Shaping a minibinder for 3-deoxy-manno-octulosonate cytidylyltransferase

The starting design is a 64-residue minibinder that rests its first two helices, and the beginning of a third, against a clostridial 3-deoxy-manno-octulosonate cytidylyltransferase. Every structure and binding outcome here is computed, not measured.

Target sequence: MAKVIAIIQARMGSERLPGKVLRDLVGKPMLAHMLERVKFARTINAIIVATSRLEQDDAVADLAQNCGVMVYRGDEEDVLSRYVEAATQVKAEVVVRLTGDCPLIDPGTIDKVVLEFLKGGCDYVATHIEGSYPRGLDVEVFSYRTLLQVNELAPAGKNPAREHVTWLIGRRPDLFRRRLVEAEAGLNRPHYRLCVDTIDDFRLIEKIYKEFYRPGEIVNIEAVLRFLDEHPEIARLNAHVKQKVC

Starting design: MSYDIELMANVLAKAVKRGSKMVFYYAELFSPESRRELAEIFRRYPEEFGITEEQLRELLEAAR

The binder's first helix runs along target Lys28, Leu63 and Asn66, with salt bridges from Asp4 to target Lys28 and from Arg18 to target Asp62. Its second helix sets Tyr25, Tyr26 and Leu29 against target Met12, Gly19, Leu22 and Ala59. Just beyond, binder Ser31 and Ser34 hydrogen-bond to target Asp24.

Each variant is made from the parent, the best design so far, and compared with it. Residues belong to the binder unless marked as the target's.

1. Problem: In which direction do Tyr3→Leu, Met8→Glu, Tyr25→His and Leu29→Met shift affinity? Solution: Downward; predicted affinity drops sharply, and no reliable pose emerges. In the parent, Met8 lies against target Asp24 and Pro29, and Tyr25 hydrogen-bonds to the backbone of target Gly19. Glutamate may be repelled by the aspartate, and histidine may be too short to make that bond.

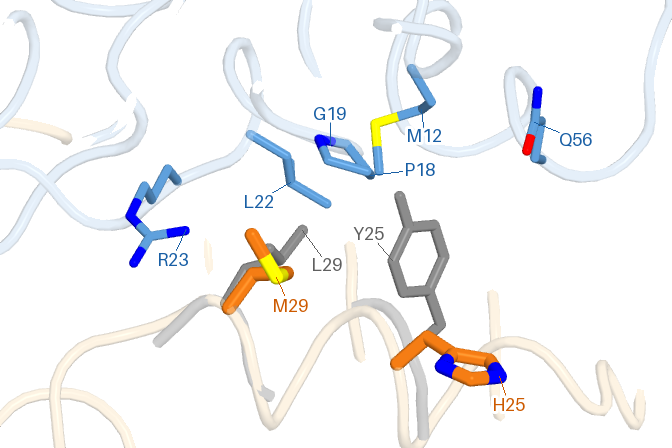
Leu29→Met and Tyr25→His overlaid on the parent's pose, with old side chains gray, new ones orange, and target residues, including Met12, Gly19 and Leu22, blue. Throughout, dashed lines are the polar contacts of just the one model drawn; some don't hold up in repeat predictions, and the text doesn't count them.

2. Problem: What is the binding consequence of Tyr3→Pro, Asp4→Asn and Leu7→Ile? Solution: Enhanced predicted binding, so this variant becomes the parent. Asn4 exchanges the salt bridge with target Lys28 for a hydrogen bond. Ile7 keeps target Lys28 and gains target Pro29, but leaves target Leu63, Asn66 and Cys67. Pro3 gives up only a glancing contact and may suit the start of a helix. The contacts do not clearly explain the gain.

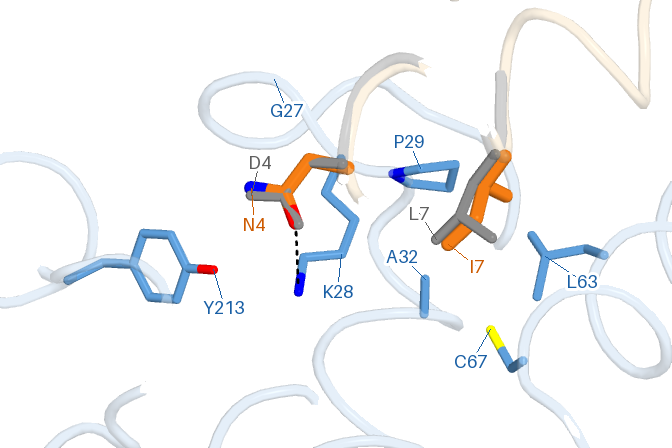
Leu7→Ile and Asp4→Asn beside target Lys28, Pro29 and Leu63.

3. Problem: What do Met8→His, Lys14→Arg, Tyr25→Thr and Ser31→Lys do to affinity? Solution: They greatly reduce it in the prediction, leaving the binder's placement uncertain. The parent's small Ser31 hydrogen-bonds to target Asp24, and a long lysine may fit poorly despite its complementary charge. Threonine probably cannot cover target Met12 as the tyrosine ring does.

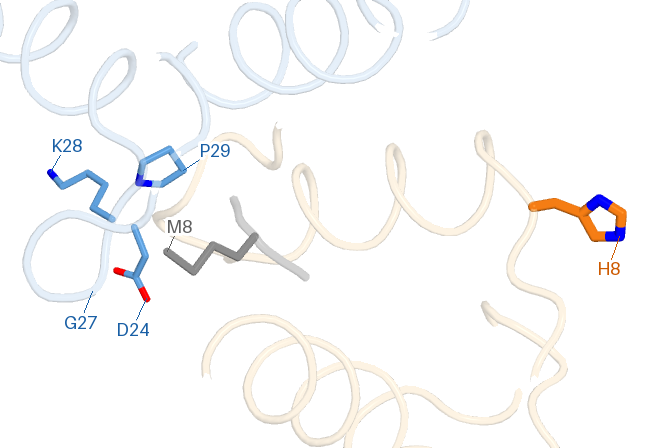
Met8→His overlaid on the parent's pose near target Asp24, Gly27, Lys28 and Pro29.

4. Problem: How would Ile5→Leu, Lys21→Glu and Leu29→Tyr change engagement with the target? Solution: They weaken modelled engagement severely. Tyr29 keeps leucine's contacts and adds target Met12 and Pro18, but Tyr25 loses its bond to target Gly19, and Phe30 leaves target Asp24. Since positions 5 and 21 hardly meet the target, a plausible reading is that the larger ring crowds its neighbours.

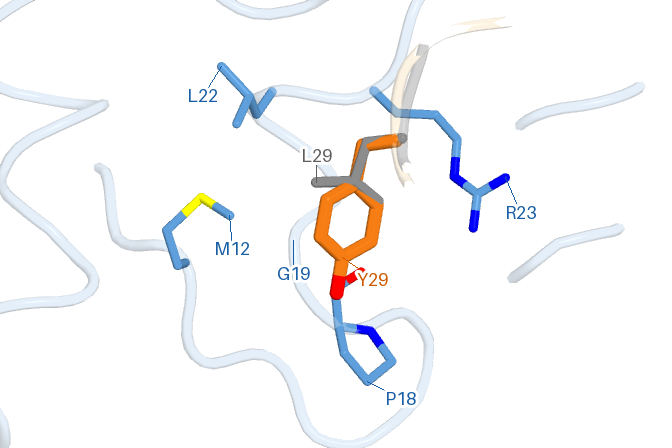
Leu29→Tyr among target Met12, Pro18, Gly19 and Leu22.

5. Problem: Which way does affinity move with Met22→His, Tyr25→Asn, Tyr26→Phe and Ser34→Met? Solution: Downward; computed affinity falls steeply. Positions 22, 25 and 26 all lose steady contact, and Met34 gives up the hydrogen bond to target Asp24. Phenylalanine lacks the hydroxyl that likely ties Tyr26 to the backbone of target Glu55, Gln56 and Ala59, which may help release the second helix.

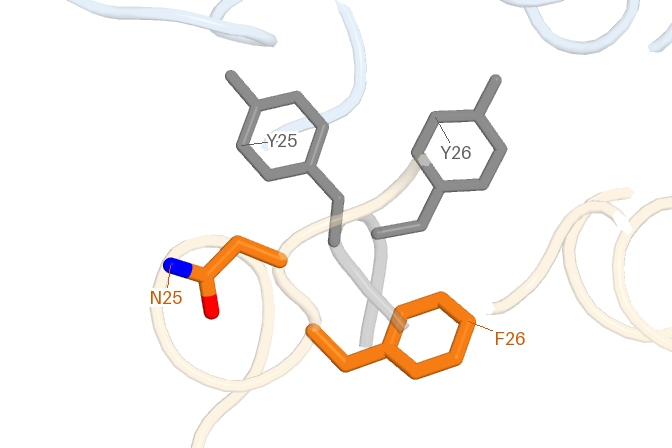
Tyr26→Phe and Tyr25→Asn, with the parent overlaid on the variant's pose.

6. Problem: What follows for binding from Tyr25→Met, Tyr26→Phe, Leu29→Phe and Phe30→Ile? Solution: Reduced binding is predicted. Met25, Phe26 and Phe29 touch target Pro18, Leu22 and Arg23 respectively, but the hydrogen bonds from these positions to the target backbone disappear. Ile30 only grazes target Asp24. Hydrophobic character alone seems insufficient on this face.

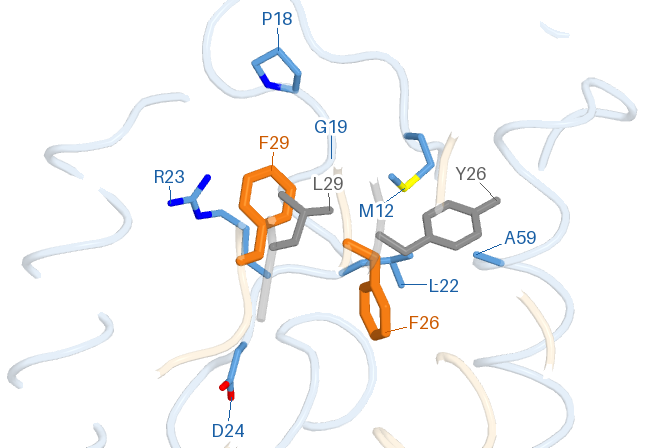
Tyr26→Phe and Leu29→Phe near target Leu22, Arg23 and Ala59.

7. Problem: Put simply, what do Ile5→Leu, Ile7→Arg, Lys21→Leu and Leu29→Val do to affinity? Solution: They lower expected affinity drastically, and no dependable complex is found. Arginine would bring positive charge to where Ile7 meets target Lys28. Valine, shorter and less suited to a helix, may not reach target Gly19 and Leu22 as Leu29 does.

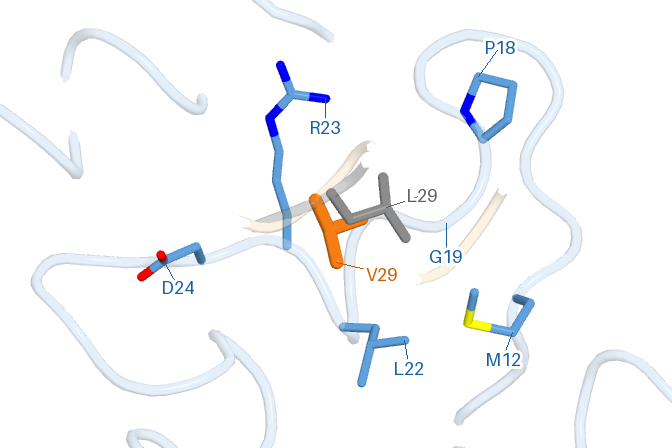
Leu29→Val overlaid on the parent's pose near target Gly19, Leu22 and Asp24.

8. Problem: How would Asn10→His, Tyr26→Met, Leu29→Met and Ser31→Arg alter engagement? Solution: Predicted engagement is much weaker, with the pose unresolved. In the parent, Asn10 hydrogen-bonds to target Asn66, Tyr26 to the target backbone, and Ser31 to target Asp24. Disturbing these separate attachments together may leave too little to orient the binder.

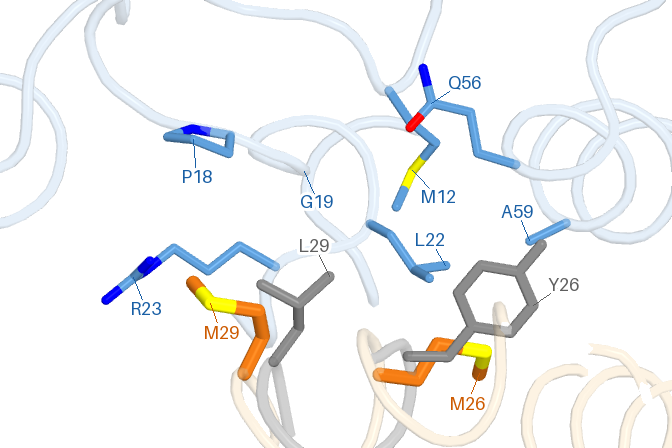
Tyr26→Met and Leu29→Met overlaid on the parent's pose near target Met12, Leu22 and Ala59.

9. Problem: In which direction do Met22→Leu, Tyr25→Lys and Thr52→Asn shift affinity? Solution: Downward; a large drop is predicted. Binder Leu22 preserves the contacts with target Glu55 and Gln56, and position 52 stays off the interface. Lys25, however, loses target Met12 and Gly19, making it the likeliest cause. Hydrogen bonds from Ser20 to target Glu55 and from Tyr26 to target Ala59 also vanish.

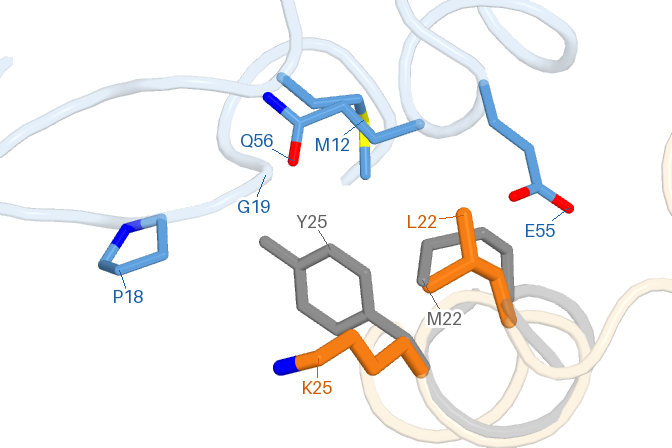
Met22→Leu and Tyr25→Lys with target Met12, Gly19, Glu55 and Gln56.

10. Problem: What is the binding consequence of Tyr26→Trp, Phe30→Arg and Ser34→Arg? Solution: Greatly reduced predicted binding, without a trustworthy pose. Tryptophan is aromatic, but it may be too broad for tyrosine's place among target Met12, Leu22 and Ala59. The arginines might attract target Asp24, yet they replace a ring resting on target Leu22 and a compact hydrogen-bonding serine.

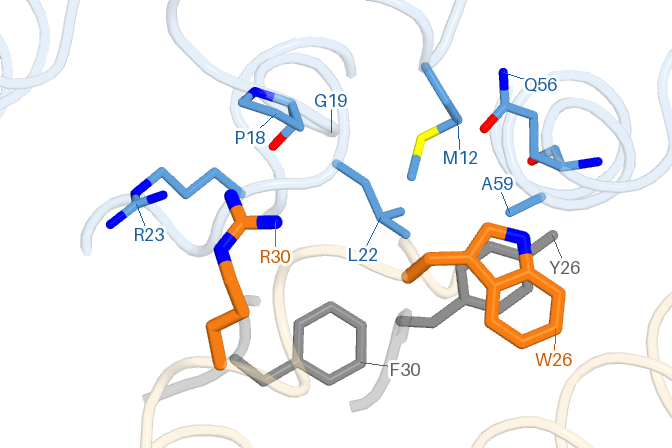
Tyr26→Trp and Phe30→Arg overlaid on the parent's pose near target Met12, Leu22 and Ala59.

11. Problem: What do Ile5→Ser, Tyr25→Leu and Phe30→Leu do to affinity? Solution: They cut computed affinity sharply. Leu25 still meets target Met12 but makes no bond to target Gly19, and Leu30 loses target Leu22. The unchanged Tyr26 also loses its bonds to target Glu55 and Ala59, suggesting that it depends on its neighbours. A new salt bridge from Lys14 to target Asp62 does not compensate.

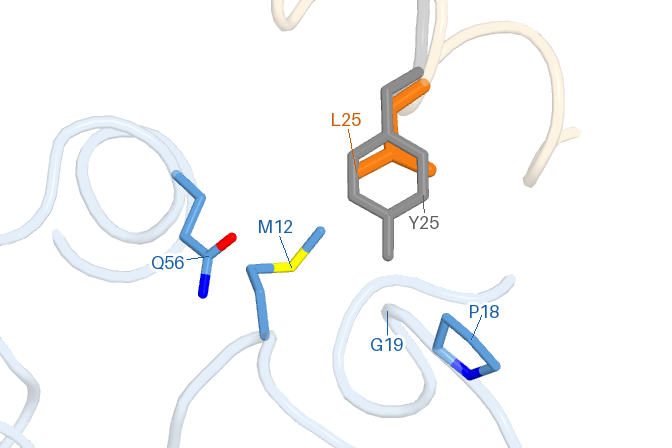
Tyr25→Leu beside target Met12, Pro18 and Gly19.

12. Problem: How would Asn4→Asp, Met8→Arg, Lys14→Met and Tyr25→Thr change engagement? Solution: They weaken it greatly in the model, and no convincing arrangement appears. Asp4 could restore the original salt bridge with target Lys28, but Arg8 would put a like charge beside that lysine. Met14 removes a positive charge near target Asp62, and Thr25 again lacks tyrosine's reach.

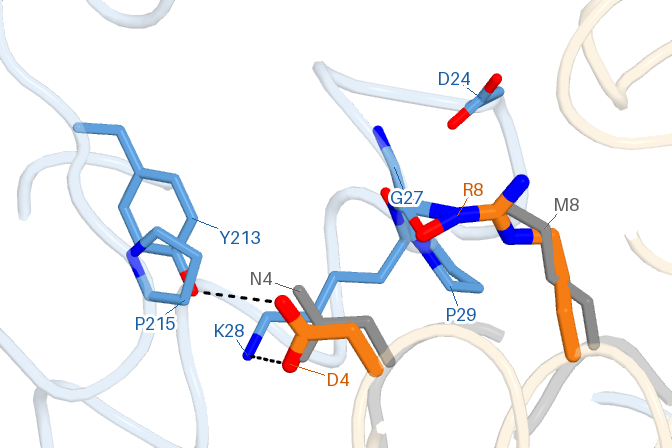
Met8→Arg and Asn4→Asp near target Asp24, Lys28 and Pro29.

13. Problem: Which way does affinity move with Tyr25→Leu, Tyr26→Phe and Ser31→Tyr? Solution: Downward; predicted affinity is far lower. Tyr31 stays on target Asp24 and adds hydrogen bonds to target Val26 and Glu206. Meanwhile Leu25 only brushes target Met12, Phe26 has no lasting contact, and Met22 leaves target Glu55 and Gln56. Gains in the loop apparently cannot offset losses along the second helix.

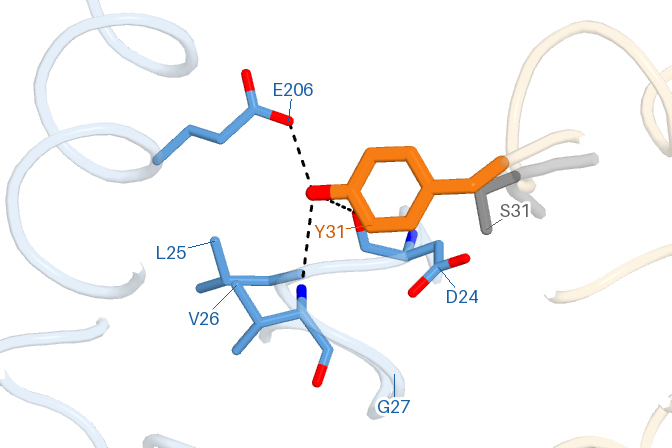
Ser31→Tyr with target Asp24, Val26 and Glu206.

14. Problem: What follows for binding from Ile5→Leu, Tyr25→Val and Tyr26→Met? Solution: Reduced binding is expected. Val25 loses steady contact, while Met26 keeps target Leu22 and Ala59 without tyrosine's hydrogen bonds. That remaining packing may soften the loss, although the contacts do not fully explain why some variants that keep Tyr26 fare worse.

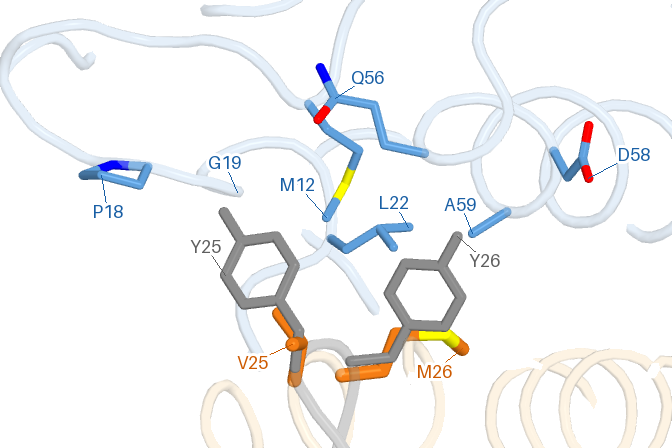
Tyr26→Met and Tyr25→Val near target Met12, Leu22 and Ala59.

15. Problem: In basic terms, what do Asn4→His, Tyr26→Gln, Leu29→Phe and Ser34→Arg do to affinity? Solution: They reduce predicted affinity heavily, and the binder has no settled position. Glutamine can hydrogen-bond, but lacks the ring that lies against target Met12 and Leu22. The bulkier His4 and Arg34 may also upset the bonds to target Lys28 and Asp24.

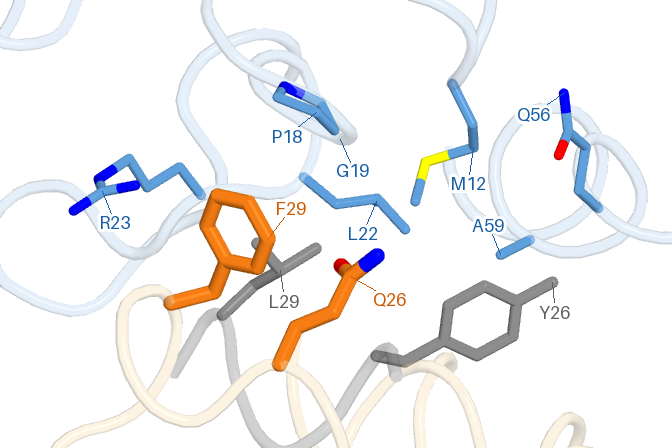
Leu29→Phe and Tyr26→Gln overlaid on the parent's pose near target Met12, Gly19 and Leu22.

16. Problem: How would Met8→Phe, Phe30→Met, Ser31→Thr and Ile51→Leu alter engagement? Solution: They strengthen predicted engagement, and all four pass into the new parent. Phe8 keeps methionine's contacts and also reaches target Leu22, which Met30 gives up. Thr31 preserves the hydrogen bonds to target Asp24 and adds packing, plausibly through its methyl group. Asn4 gains a bond to the backbone of target Val26, while Leu51 stays off the interface. A closer fit around this target loop may explain the gain, but no replacement is tested alone.

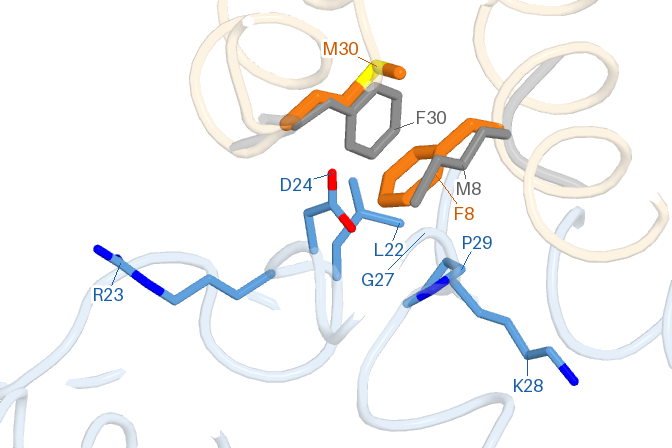
Met8→Phe and Phe30→Met around target Leu22, Asp24, Lys28 and Pro29.

17. Problem: In which direction do Arg18→Asn, Tyr26→Leu, Leu29→Arg and Thr31→His shift affinity? Solution: Downward; modelled affinity plunges, and the pose cannot be trusted. Asn18 cannot form the salt bridge with target Asp62, and Leu26 has no hydroxyl for the target backbone. Arg29 would place a charge against nonpolar target Leu22, probably adding to the cost.

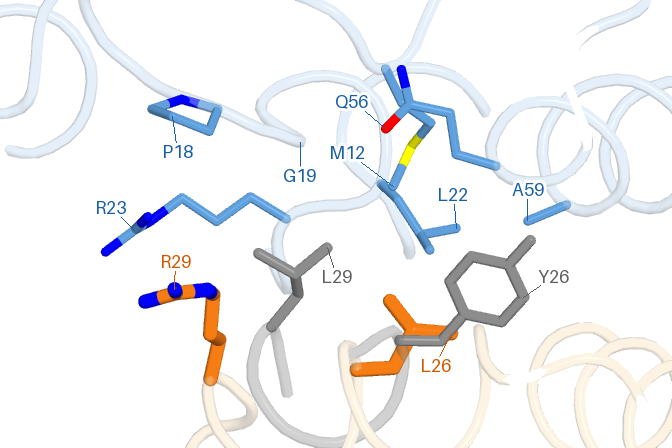
Tyr26→Leu and Leu29→Arg overlaid on the parent's pose near target Gly19, Leu22 and Ala59.

18. Problem: What is the binding consequence of Lys14→Leu, Leu29→Gln and Met30→Lys? Solution: Much reduced predicted binding, with no reliable placement even though Tyr25 and Tyr26 remain. Gln29 would turn the contact with target Leu22 polar, and Leu14 removes the charge beside target Asp62. Either may contribute, as may the new charge at position 30, where methionine only skims the target.

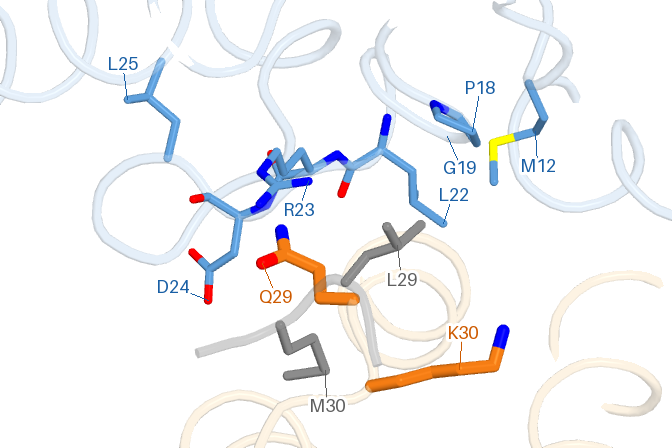
Leu29→Gln and Met30→Lys overlaid on the parent's pose near target Leu22, Arg23 and Asp24.

The best design is variant 16, predicted to bind far better than the start and with a confidently modelled interface. It carries Tyr3→Pro, Asp4→Asn, Leu7→Ile, Met8→Phe, Phe30→Met, Ser31→Thr and Ile51→Leu.

Final design: MSPNIEIFANVLAKAVKRGSKMVFYYAELMTPESRRELAEIFRRYPEEFGLTEEQLRELLEAAR

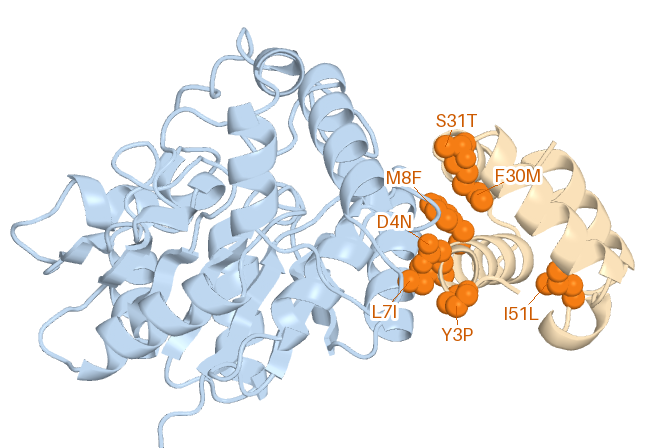
The final complex, with the target pale blue, the binder pale orange and side chains that differ from the start as orange spheres.

Because the replacements come in groups, what this target wants at each position is an inference. On the second helix, the predictions favor Tyr25 and Tyr26, which combine ring packing with hydrogen bonds to the target backbone, and a medium-sized nonpolar Leu29 against target Gly19 and Leu22. Every variant that changes any of these three fares worse.

Around the target's loop from Leu22 to Pro29, the predictions favor a hydrogen-bonding Asn4, hydrophobic Ile7 and Phe8, and small hydroxyl side chains at positions 31 and 34 for target Asp24. Positive Lys14 and Arg18 remain opposite target Asp62, while position 30 can do without its ring, at least alongside Phe8. The changes to avoid, by these predictions, are charges at positions 7 and 8, polar or bulky replacements at 29, large side chains at 31 and 34, and new contacts gained at the expense of the tyrosines' hydrogen bonds.